Substitutions in a nanobody modelled against a Sphingomonas nuclease

The starting design was a 118-residue nanobody (VHH), modelled with one face of its framework and its CDR3 loop against a Sphingomonas nuclease. All structures and outcomes here were computational predictions, and none was checked in the laboratory. Residues were numbered sequentially along each chain, not by an antibody scheme.

Target sequence: MKACAAIVAGLLASPVLAQDAAPKKLDPLAVQVVHNFGKCVAKRTPSAVEKVLGLDIRTAAYNEALRRVTTGHGYCLTSGALRAGGVLLAGALAEGALMADEGRGLAGKLAWHEGAAPIAARGELEAMGMCIVRKAPEATVALLKTEPTTEQETEALRSVTPFLGECTAKGTQVRINRPGLRAQIALAAYRITHTPASGS

Starting design: QVQLQESGGGLVQAGGSLRLSCAASGSTSGILEMGWYRQAPGKEREFVAAISRGGSTRYADSVKGRFTISRDNAKNTVYLQMNSLKPEDTAVYYCAVLTEDDYITMYWGQGTQVTVSS

Co-folded model of the target and the binder:
């Protein structure tokens, strides 16, 4: 029910949208470690990020590729093992890719414009993330420029949360922790910027 | 864990005023922000106004200067004073409450109809 930590790999339609490995409160150090890991992998091996995030997140192939990124890039860990769920890891990889050039021109690529290719969402959390990114591209970039678990992140998230109401289906109760929300936004932004335009 | 009770909607002539209320009950200690959204037939739900726990307010451009949001912290109640109403303001108005304990959660009221006749 409510208030219980519910862990679901991203695709369930329920009165509570749950995320993978979402205890009541994540350890700030674990959040920082996964963030730095994603940034490191994206800088050192950008093709590995593109390979993983190009796969359909609903498939076993995606899950296996994600696991292989962690085992193949141990040099990107600041401590023993990643203790974050798969969605936080994928979000960190997406952030690393998006921010490799410090987000240059990113808000313009995220903004809705006439003629933008439609992208079919692969679930309610992705639909929410894409809606937020399209409605608030500048706030999205500002969020991704912050270090996780800081007051700057908290302030940047407050510029995003007004759009939760517009981007959540009526009758669906959003239930997501801060690292999870950031990850969903990053993954949505990545999908928007890495989906080829149709008809070109 | 949070229940919302809305009141104050109705029919009003253009140029008139209405005051909406929304009382929150239940597990209210984690409330960060209370606010109002609206949805006209055939349109997307849109943000109207919100007030944070600390009293900071935000408004949609379409209502700035005409609508005022306020809060009674002792009653966990948010109010929307709507002045200079226009037919374009006709919509179902939903109270929304954003909470955070370990999770960010959005709660919605049932909605109250506001109809502005020309």
């Amino acid at each position: 029910m409510k208030a219980c930590a519910a862990i679901v790999a991203g695709l369930l339609a329920s009165p509570v949208l749950a995320q993978d490995a979402a205890p009541k409160k994540l350890d700030p150090l674990a959040v920082q470690v996964v963030h730095n890991f994603g940034k490191c992998v994206a800088k050192r091996t950008p093709s590995a990020v593109e390979k993983v995030l190009g796969l359909d997140i609903r498939t076993a192939a995606y899950n296996e590729a994600l696991r292989r990124v962690t085992t193949g890039h141990g040099y990107c860990l600041t401590s023993g093992a990643l203790r974050a769920g798969g969605v936080l890891l994928a979000g960190a990889l997406a952030e690393g890719a998006l921010m490799a050039d410090e987000g240059r021109g990113l808000a313009g690529k995220l903004a809705w414009h006439e003629g933008a290719a439609p992208i079919a969402a692969r679930g309610e959390l992705e639909a929410m993330g894409m809606c937020i990114v399209r409605k608030a591209p500048e706030a999205t970039v500002a969020l991704l420029k912050t270090e996780p678990t800081t007051e700057q992140e908290t302030e940047a998230l407050r510029s995003v949360t007004p759009f939760l109401g517009e981007c959540t289906a009526k009758g669906t109760q959003v239930r997501i922790n801060r690292p999870g929300l950031r990850a969903q936004i990053a993954l949505a932004a990545y999908r928007i910027t890495h989906t080829p335009a149709s008809g070109s | 864990q949070v229940q919302l009770q809305e009141s104050g909607g109705g029919l009003v002539q253009a140029g008139g005023s209405l005051r909406l209320s929304c009382a929150a009950s239940g597990s209210t200690s984690g409330i960060l922000e209370m606010g109002w959204y609206r949805q006209a037939p055939g349109k997307e739900r849109e943000f109207v106004a919100a007030i944070s726990r600390g009293g900071s307010t935000r408004y949609a451009d379409s209502v700035k200067g005409r609508f005022t949001i306020s809060r009674d912290n002792a009653k966990n109640t948010v109010y929307l004073q709507m002045n200079s109403l226009k037919p374009e303001d006709t919509a179902v108005y939903y109270c929304a409450v954003l909470t955070e304990d370990d999770y960010i959660t959005m709660y919605w009221g049932q909605g109250t109809q506001v109809t502005v006749s020309s």

The binder's framework residues Tyr37, Arg45, Phe47, Tyr94 and Trp108, with Arg58 of CDR2, covered the target's helix and loop from Pro162 to Lys170. CDR3 lay along the next target segment, where the binder's Ile104 and Met106 formed backbone-to-backbone hydrogen bonds with Ile176 and Val174, respectively. The binder's Glu100 formed a salt bridge with target Arg178, and its Asp102 and Tyr103 reached the target loop from Ala22 to Lys24. Each variant was made from, and compared with, the best design so far, called the working design.

Variant 1. T105S shortened a CDR3 threonine that rested against target Gln173. Predicted affinity was essentially unchanged, and the substitution was not kept. Ser105 only grazed target Gln173, Val174 and Arg175, suggesting that the threonine's methyl group had contributed little.

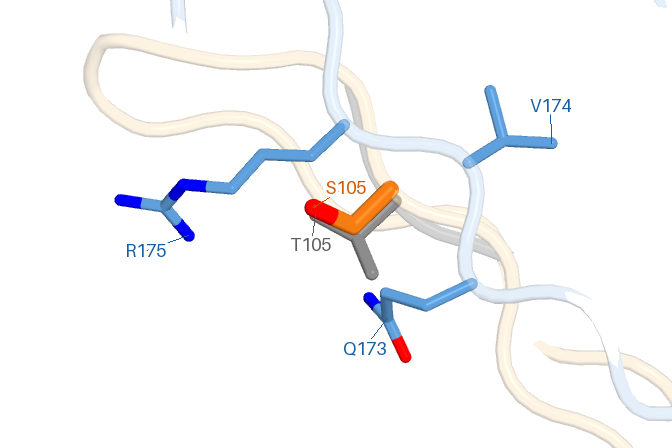
T105S beside target Gln173, Val174 and Arg175, with the old side chain in gray, the new one in orange and the target's residues in blue. The close-ups each come from a single predicted structure, whose polar contacts are dashed; the text goes by what most predictions agree on, which may be fewer bonds.

Variant 2. R58W placed an aromatic ring in CDR2, where arginine had contacted target Pro162. The variant performed about as well in silico and was set aside. Trp58 still lay against Pro162, while the binder's Glu100 lost its close packing with target Arg178. The proline contact apparently did not require a positive charge.

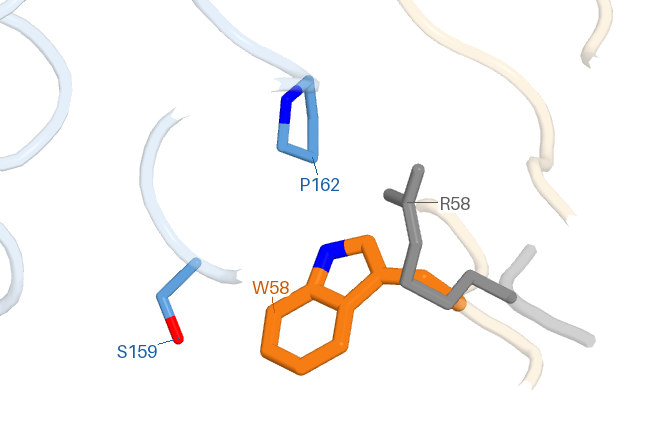
R58W with target Ser159 and Pro162.

Variant 3. Y103W and Y107R were introduced together in CDR3. Tyr103 had hydrogen-bonded to the backbone of target Ala22 and Pro23 and lain against Arg175 and Ile176, whereas Tyr107 had only brushed target Gln173. By the model, this variant was less likely to bind, and it was dropped. It could not be placed reliably on the target, so its contacts offered no explanation, and the two substitutions could not be judged separately.

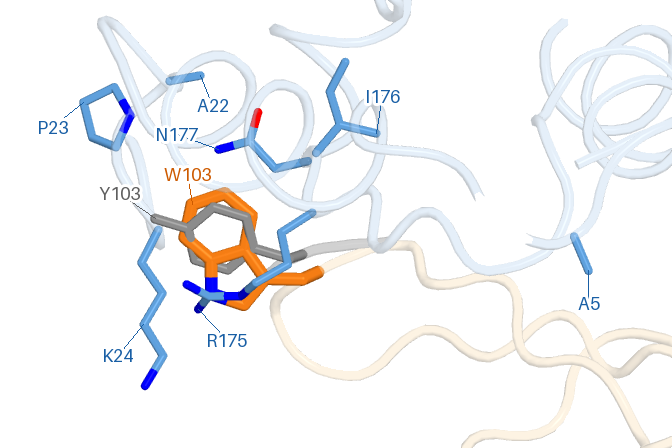
Y103W with target residues including Ala22, Pro23, Lys24, Arg175 and Ile176.

Variant 4. D102G removed a CDR3 side chain that leaned on target Lys24. The substitution was expected neither to help nor to hurt, and the starting design remained the working design. Gly102 made only slight contact with target Lys24 and Asn177, but the binder's neighboring Asp101 gained a salt bridge with Lys24, which may have offset the loss.

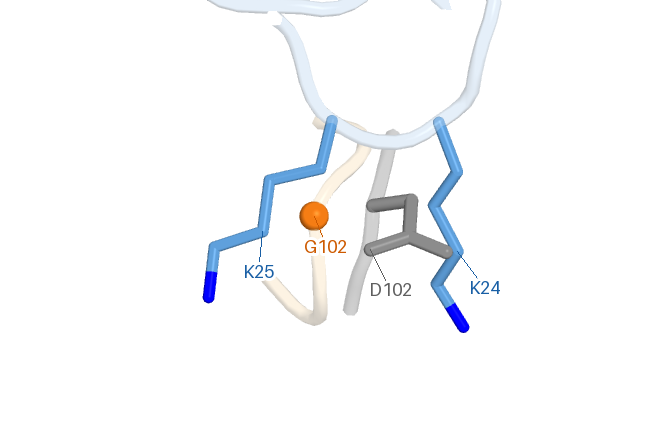
D102G near target Lys24 and Lys25.

Variant 5. I104L altered the branching of the CDR3 residue that paired with the backbone of target Ile176 and lay against Arg178. Predicted affinity increased, and this variant became the working design. Leu104 preserved both interactions. Elsewhere, the binder's Glu33 gained a salt bridge with target Arg158, while its Arg58 and Met106 lost contact with target Pro162 and Leu164, respectively. Leucine branches farther from the backbone than isoleucine and may have let the loop settle more comfortably, although its own contacts did not explain the gain.

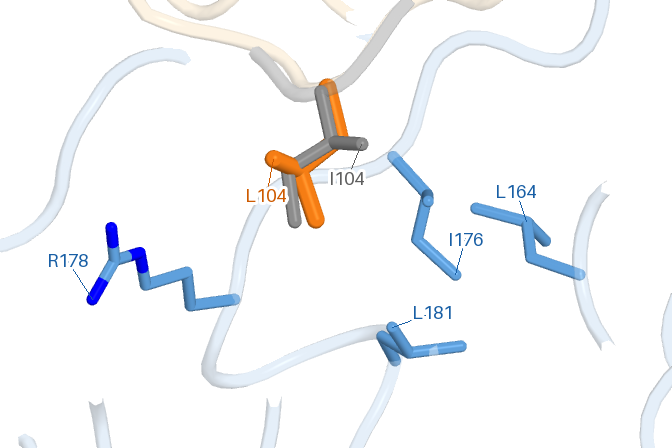
I104L among target Leu164, Ile176, Arg178 and Leu181.

Variant 6. E100I was combined with Y103R in CDR3. Glu100 had formed the salt bridge with target Arg178, and Tyr103 had hydrogen-bonded to the target backbone from Ala22 to Lys24 while also touching Arg175 and Ile176. The pair underperformed severely in silico and was discarded. No dependable arrangement of the complex emerged. Removing an acid and adding a base beside a positively charged surface was a plausible cause, but the share of each was unknown.

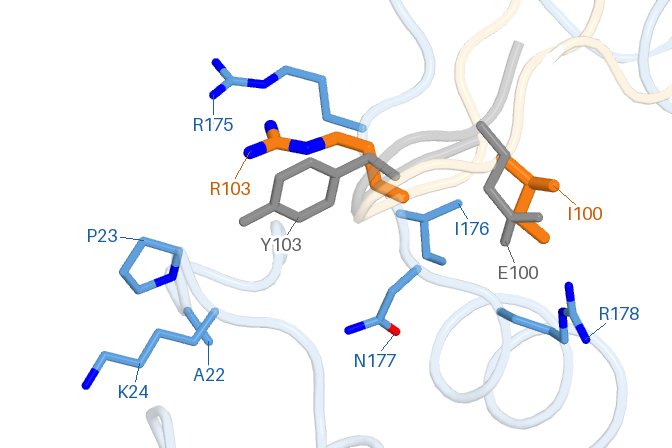
Y103R and E100I with target residues including Lys24, Arg175, Ile176 and Arg178.

Variant 7. R58K in CDR2 was paired with M106A in CDR3. In the working design, Arg58 lay against target Arg158, and Met106 lightly touched target Thr161, Gly165 and Gln173. Predicted affinity decreased sharply, so neither substitution was retained. Lys58 still contacted Arg158, and Ala106 skimmed target Gln173 and Val174. These modest differences did not account for so large a drop. Methionine might have filled space or supported the loop, but it was not varied alone.

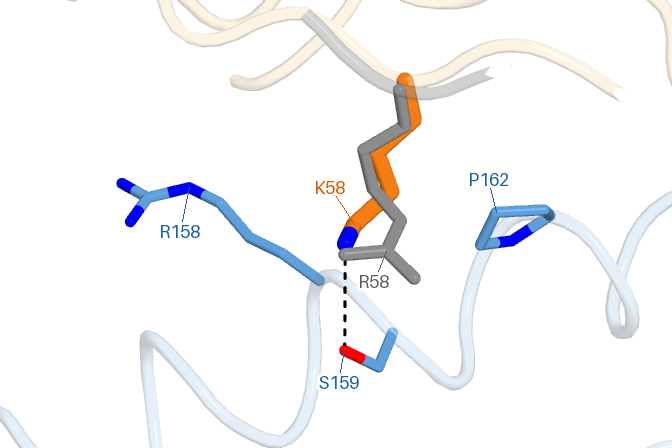
R58K with target Arg158, Ser159 and Pro162.

Variant 8. D102G was tried again, now alongside Leu104, where the binder's Asp102 contacted target Lys25. The variant outperformed the working design in silico and replaced it. Gly102 again only grazed target Lys24 and Asn177. The binder's Asp101 gained a salt bridge with Lys24 and its Tyr103 reached Asn177, although the bridge from Glu33 to target Arg158 was lost. Glycine's flexibility may have helped its neighbors fit. The Asp101 bridge had also appeared in variant 4 without benefit, so the gain seemed to depend on the surrounding loop.

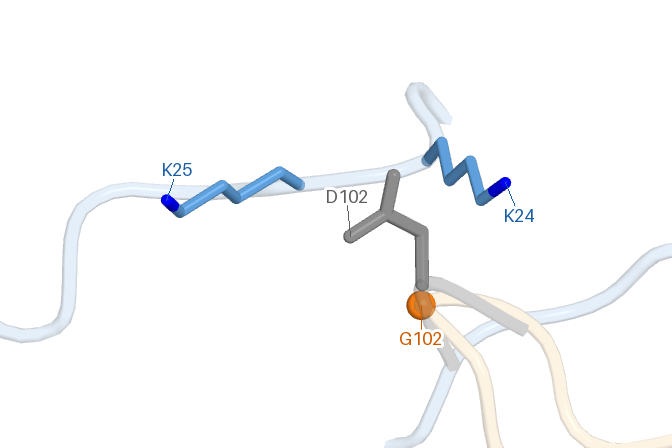
D102G in the Leu104 background, near target Lys24 and Lys25.

Variant 9. L98Q put a polar amide in place of a CDR3 leucine that rested on target Thr161. The model rated the variant far less likely to bind, and leucine was kept. Gln98 maintained the contact with Thr161 but gained no hydrogen bond to the target. Sheltering a polar group without a partner may have been costly here.

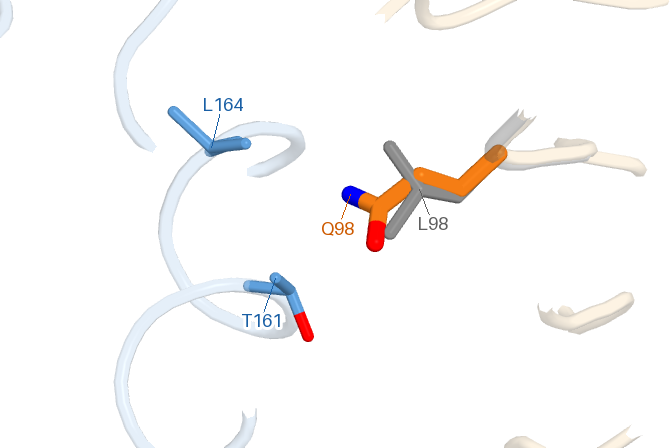
L98Q near target Thr161 and Leu164, with the previous binder superimposed on the new pose.

Variant 10. Y103R and L104F changed adjacent CDR3 residues. Tyr103 had hydrogen-bonded to the backbone of target Ala22 and Lys24 and contacted Pro23, Lys24 and Arg175 through Asn177. Leu104 had paired with target Ile176 and touched Arg178 and Leu181. The combination was expected to hurt and was not adopted. Arg103 kept most of the tyrosine's contacts but brought its positive charge close to target Arg175, while Phe104 additionally reached target Thr161 and Leu164. The binder's Phe47 lost its contacts with target Pro162 and the Glu166 backbone, and its Glu100 no longer pressed against Arg178. Repulsion or crowding could have been responsible.

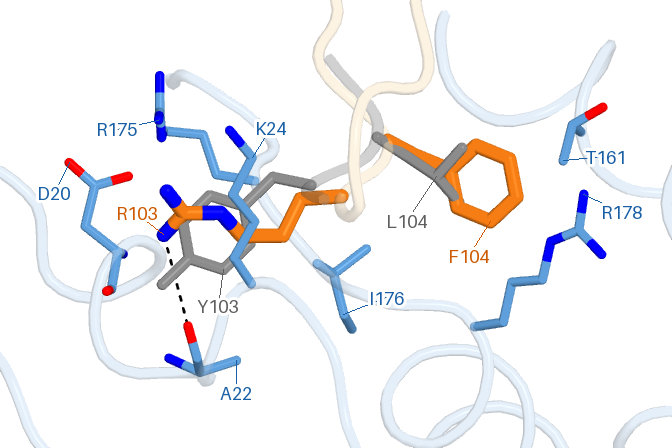
Y103R and L104F with target residues including Ala22, Lys24, Thr161, Arg175, Ile176 and Arg178.

Variant 11. L104F alone enlarged the leucine that paired with target Ile176 and touched Arg178 and Leu181. A large decrease in predicted affinity followed, and Leu104 stayed. Phe104 kept the backbone bond and extended to target Thr161, Leu164 and Asn177. The binder's Glu33 and Arg58 gained interactions with target Pro162, but its Tyr37 lost a hydrogen bond to that residue's backbone, and Phe47 lost the same contacts as in variant 10. The ring probably displaced the framework from the target helix. Because this substitution alone was enough for a large loss, variant 10 did not establish that Arg103 was harmful.

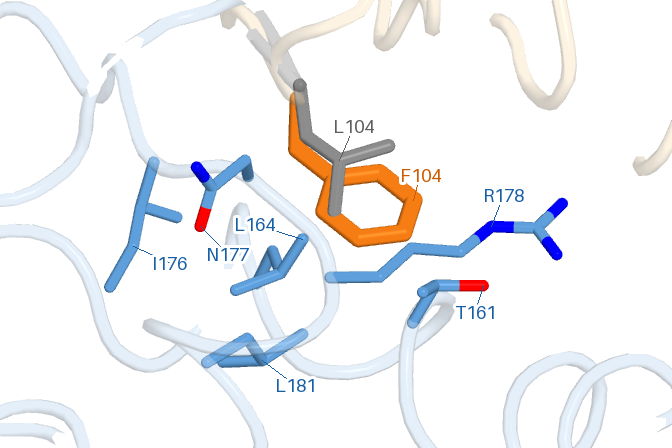
L104F among target Thr161, Leu164, Ile176, Asn177, Arg178 and Leu181.

Variant 12. Y103F removed the hydroxyl from the CDR3 tyrosine that hydrogen-bonded to the backbone of target Ala22 and Lys24 and lay against the Arg175 segment. By the model, binding was about as likely as before, and tyrosine was retained. Phe103 lost the hydrogen bonds yet still contacted target Ala22 through Lys24, Arg175 and Ile176. The hydroxyl therefore appeared dispensable.

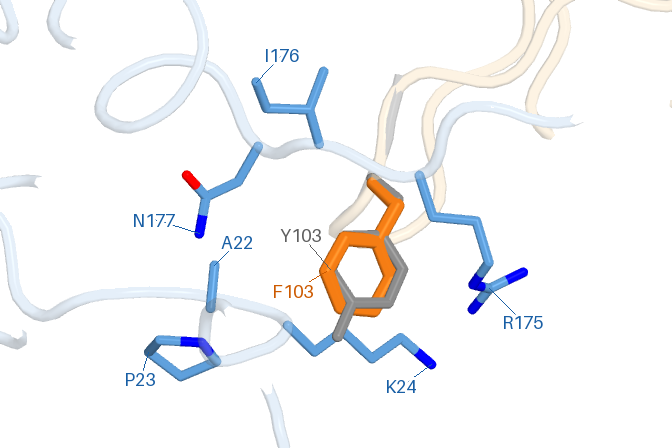
Y103F with target Ala22 to Lys24 and Arg175 to Asn177.

Variant 13. R58L in CDR2 was made together with T105Q in CDR3. Arg58 had hydrogen-bonded to the backbone of target Arg158 and contacted Pro162, while Thr105 had made only glancing contact with target Val174. The model judged this variant more likely to bind, and both substitutions were carried forward. Leu58 lay against Pro162, and Gln105 brushed target Gln173. The binder's Glu33 regained its salt bridge with Arg158, and its Ser56 formed a backbone hydrogen bond with the same residue. Removing a positive charge near Arg158 may have favored these contacts, though neither substitution was tested alone.

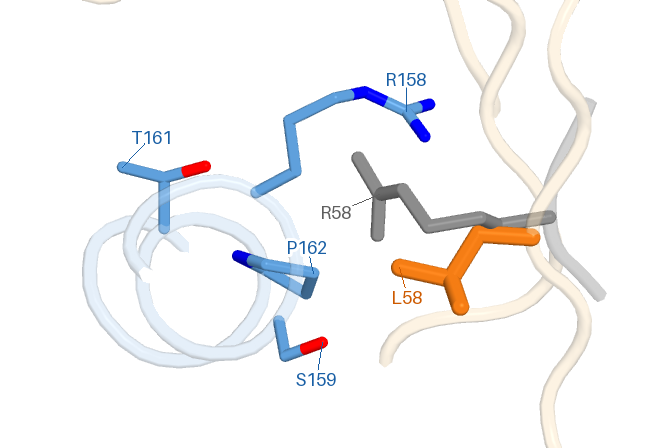
R58L with target Arg158, Ser159, Thr161 and Pro162.

Variant 14. E100I alone replaced the CDR3 glutamate that lay against target Arg178 and formed a salt bridge with it. The variant underperformed by a wide margin in silico and was rejected. Ile100 still touched Arg178 but could not pair with its charge. The binder also lost the interactions of Glu33 and Ser56 with target Arg158, and the backbone hydrogen bond between Asp101 and target Lys24. The salt bridge appeared to anchor the wider interface, and its removal might also have explained variant 6.

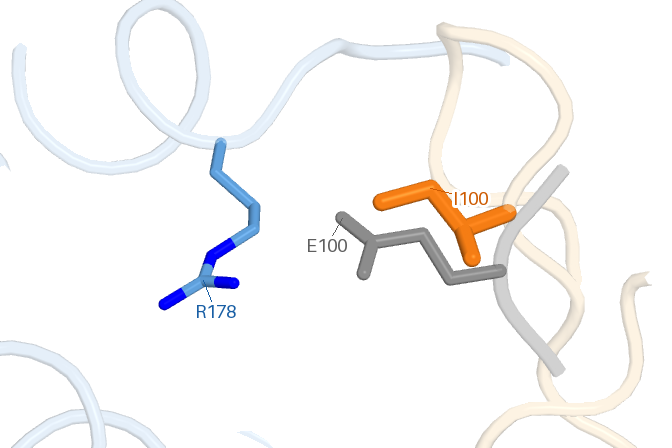
E100I beside target Arg178.

Variant 15. L58M exchanged the CDR2 leucine on target Pro162 for a more flexible nonpolar residue. No clear change in predicted affinity resulted, and the working design stood. Met58 kept the proline contact, although the binder's Ser56 lost its hydrogen bond with target Arg158. Either side chain seemed able to cover the proline.

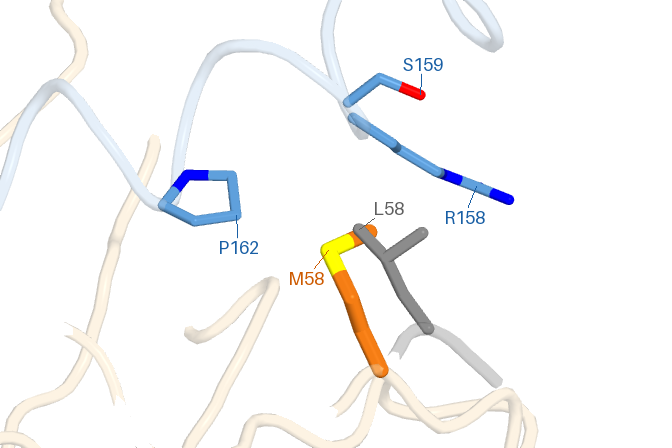
L58M with target Arg158, Ser159 and Pro162.

Variant 16. L98Y and Y103S were combined in CDR3. Leu98 had rested on target Thr161, and Tyr103 on target Lys24 and Arg175 through Asn177. Together they were expected to hurt substantially and were not kept. Tyr98 hydrogen-bonded to the backbone of target Thr161 and Gly165 and reached Leu164, and the binder's Gln105 and Met106 gained contacts with target Arg175 and Gly165, respectively. Ser103, however, touched only Ile176, and the binder's Asp101 lost both its salt bridge and its hydrogen bond with Lys24. Losing the ring at 103 may have loosened this end of the interface, but a cost from the bulkier residue at 98 could not be excluded.

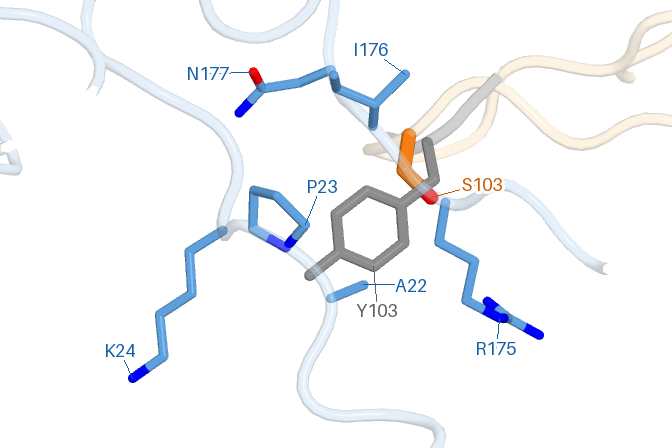
Y103S with target Ala22 to Lys24 and Arg175 to Asn177.

The best design overall was variant 13, which carried R58L, D102G, I104L and T105Q. It far outperformed the starting design in silico, and its interface was predicted with confidence.

Final design: QVQLQESGGGLVQAGGSLRLSCAASGSTSGILEMGWYRQAPGKEREFVAAISRGGSTLYADSVKGRFTISRDNAKNTVYLQMNSLKPEDTAVYYCAVLTEDGYLQMYWGQGTQVTVSS

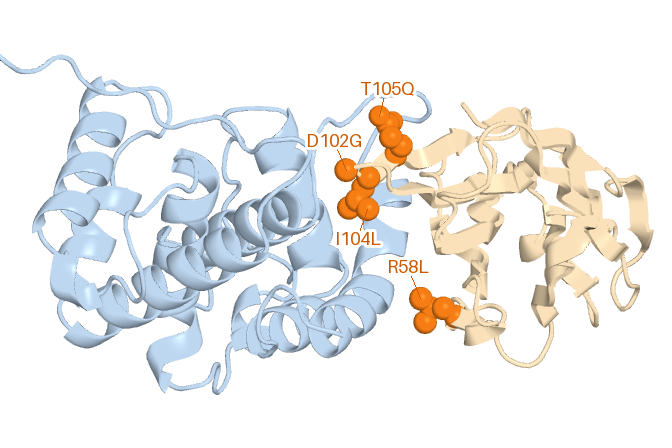
The whole final complex, with the target in pale blue, the binder in pale orange and the side chains that differ from the start as orange spheres.

Overall, the predictions favored acidic binder residues facing the target's basic ones. The evidence was strongest for Glu100 opposite target Arg178. In the final design, Asp101, Glu33 and Glu44 also paired with target Lys24, Arg158 and Lys135, respectively, but were never varied. Nor were the framework residues Tyr37, Arg45, Phe47, Tyr94 and Trp108, which covered the target from Pro162 to Lys170.

Within CDR3, the model preferred leucine at 104, with its backbone bonded to target Ile176, and leucine at 98 against target Thr161. Tyrosine or phenylalanine served at 103, and glycine at 102 was favorable once Leu104 was present. In CDR2, leucine or methionine at 58 suited target Pro162, while position 105 sat at the interface's edge and showed no clear requirement. The predictions argued against removing the charge at 100, placing a polar amide at 98 or putting a bulky ring at 104, even where that ring touched more of the target.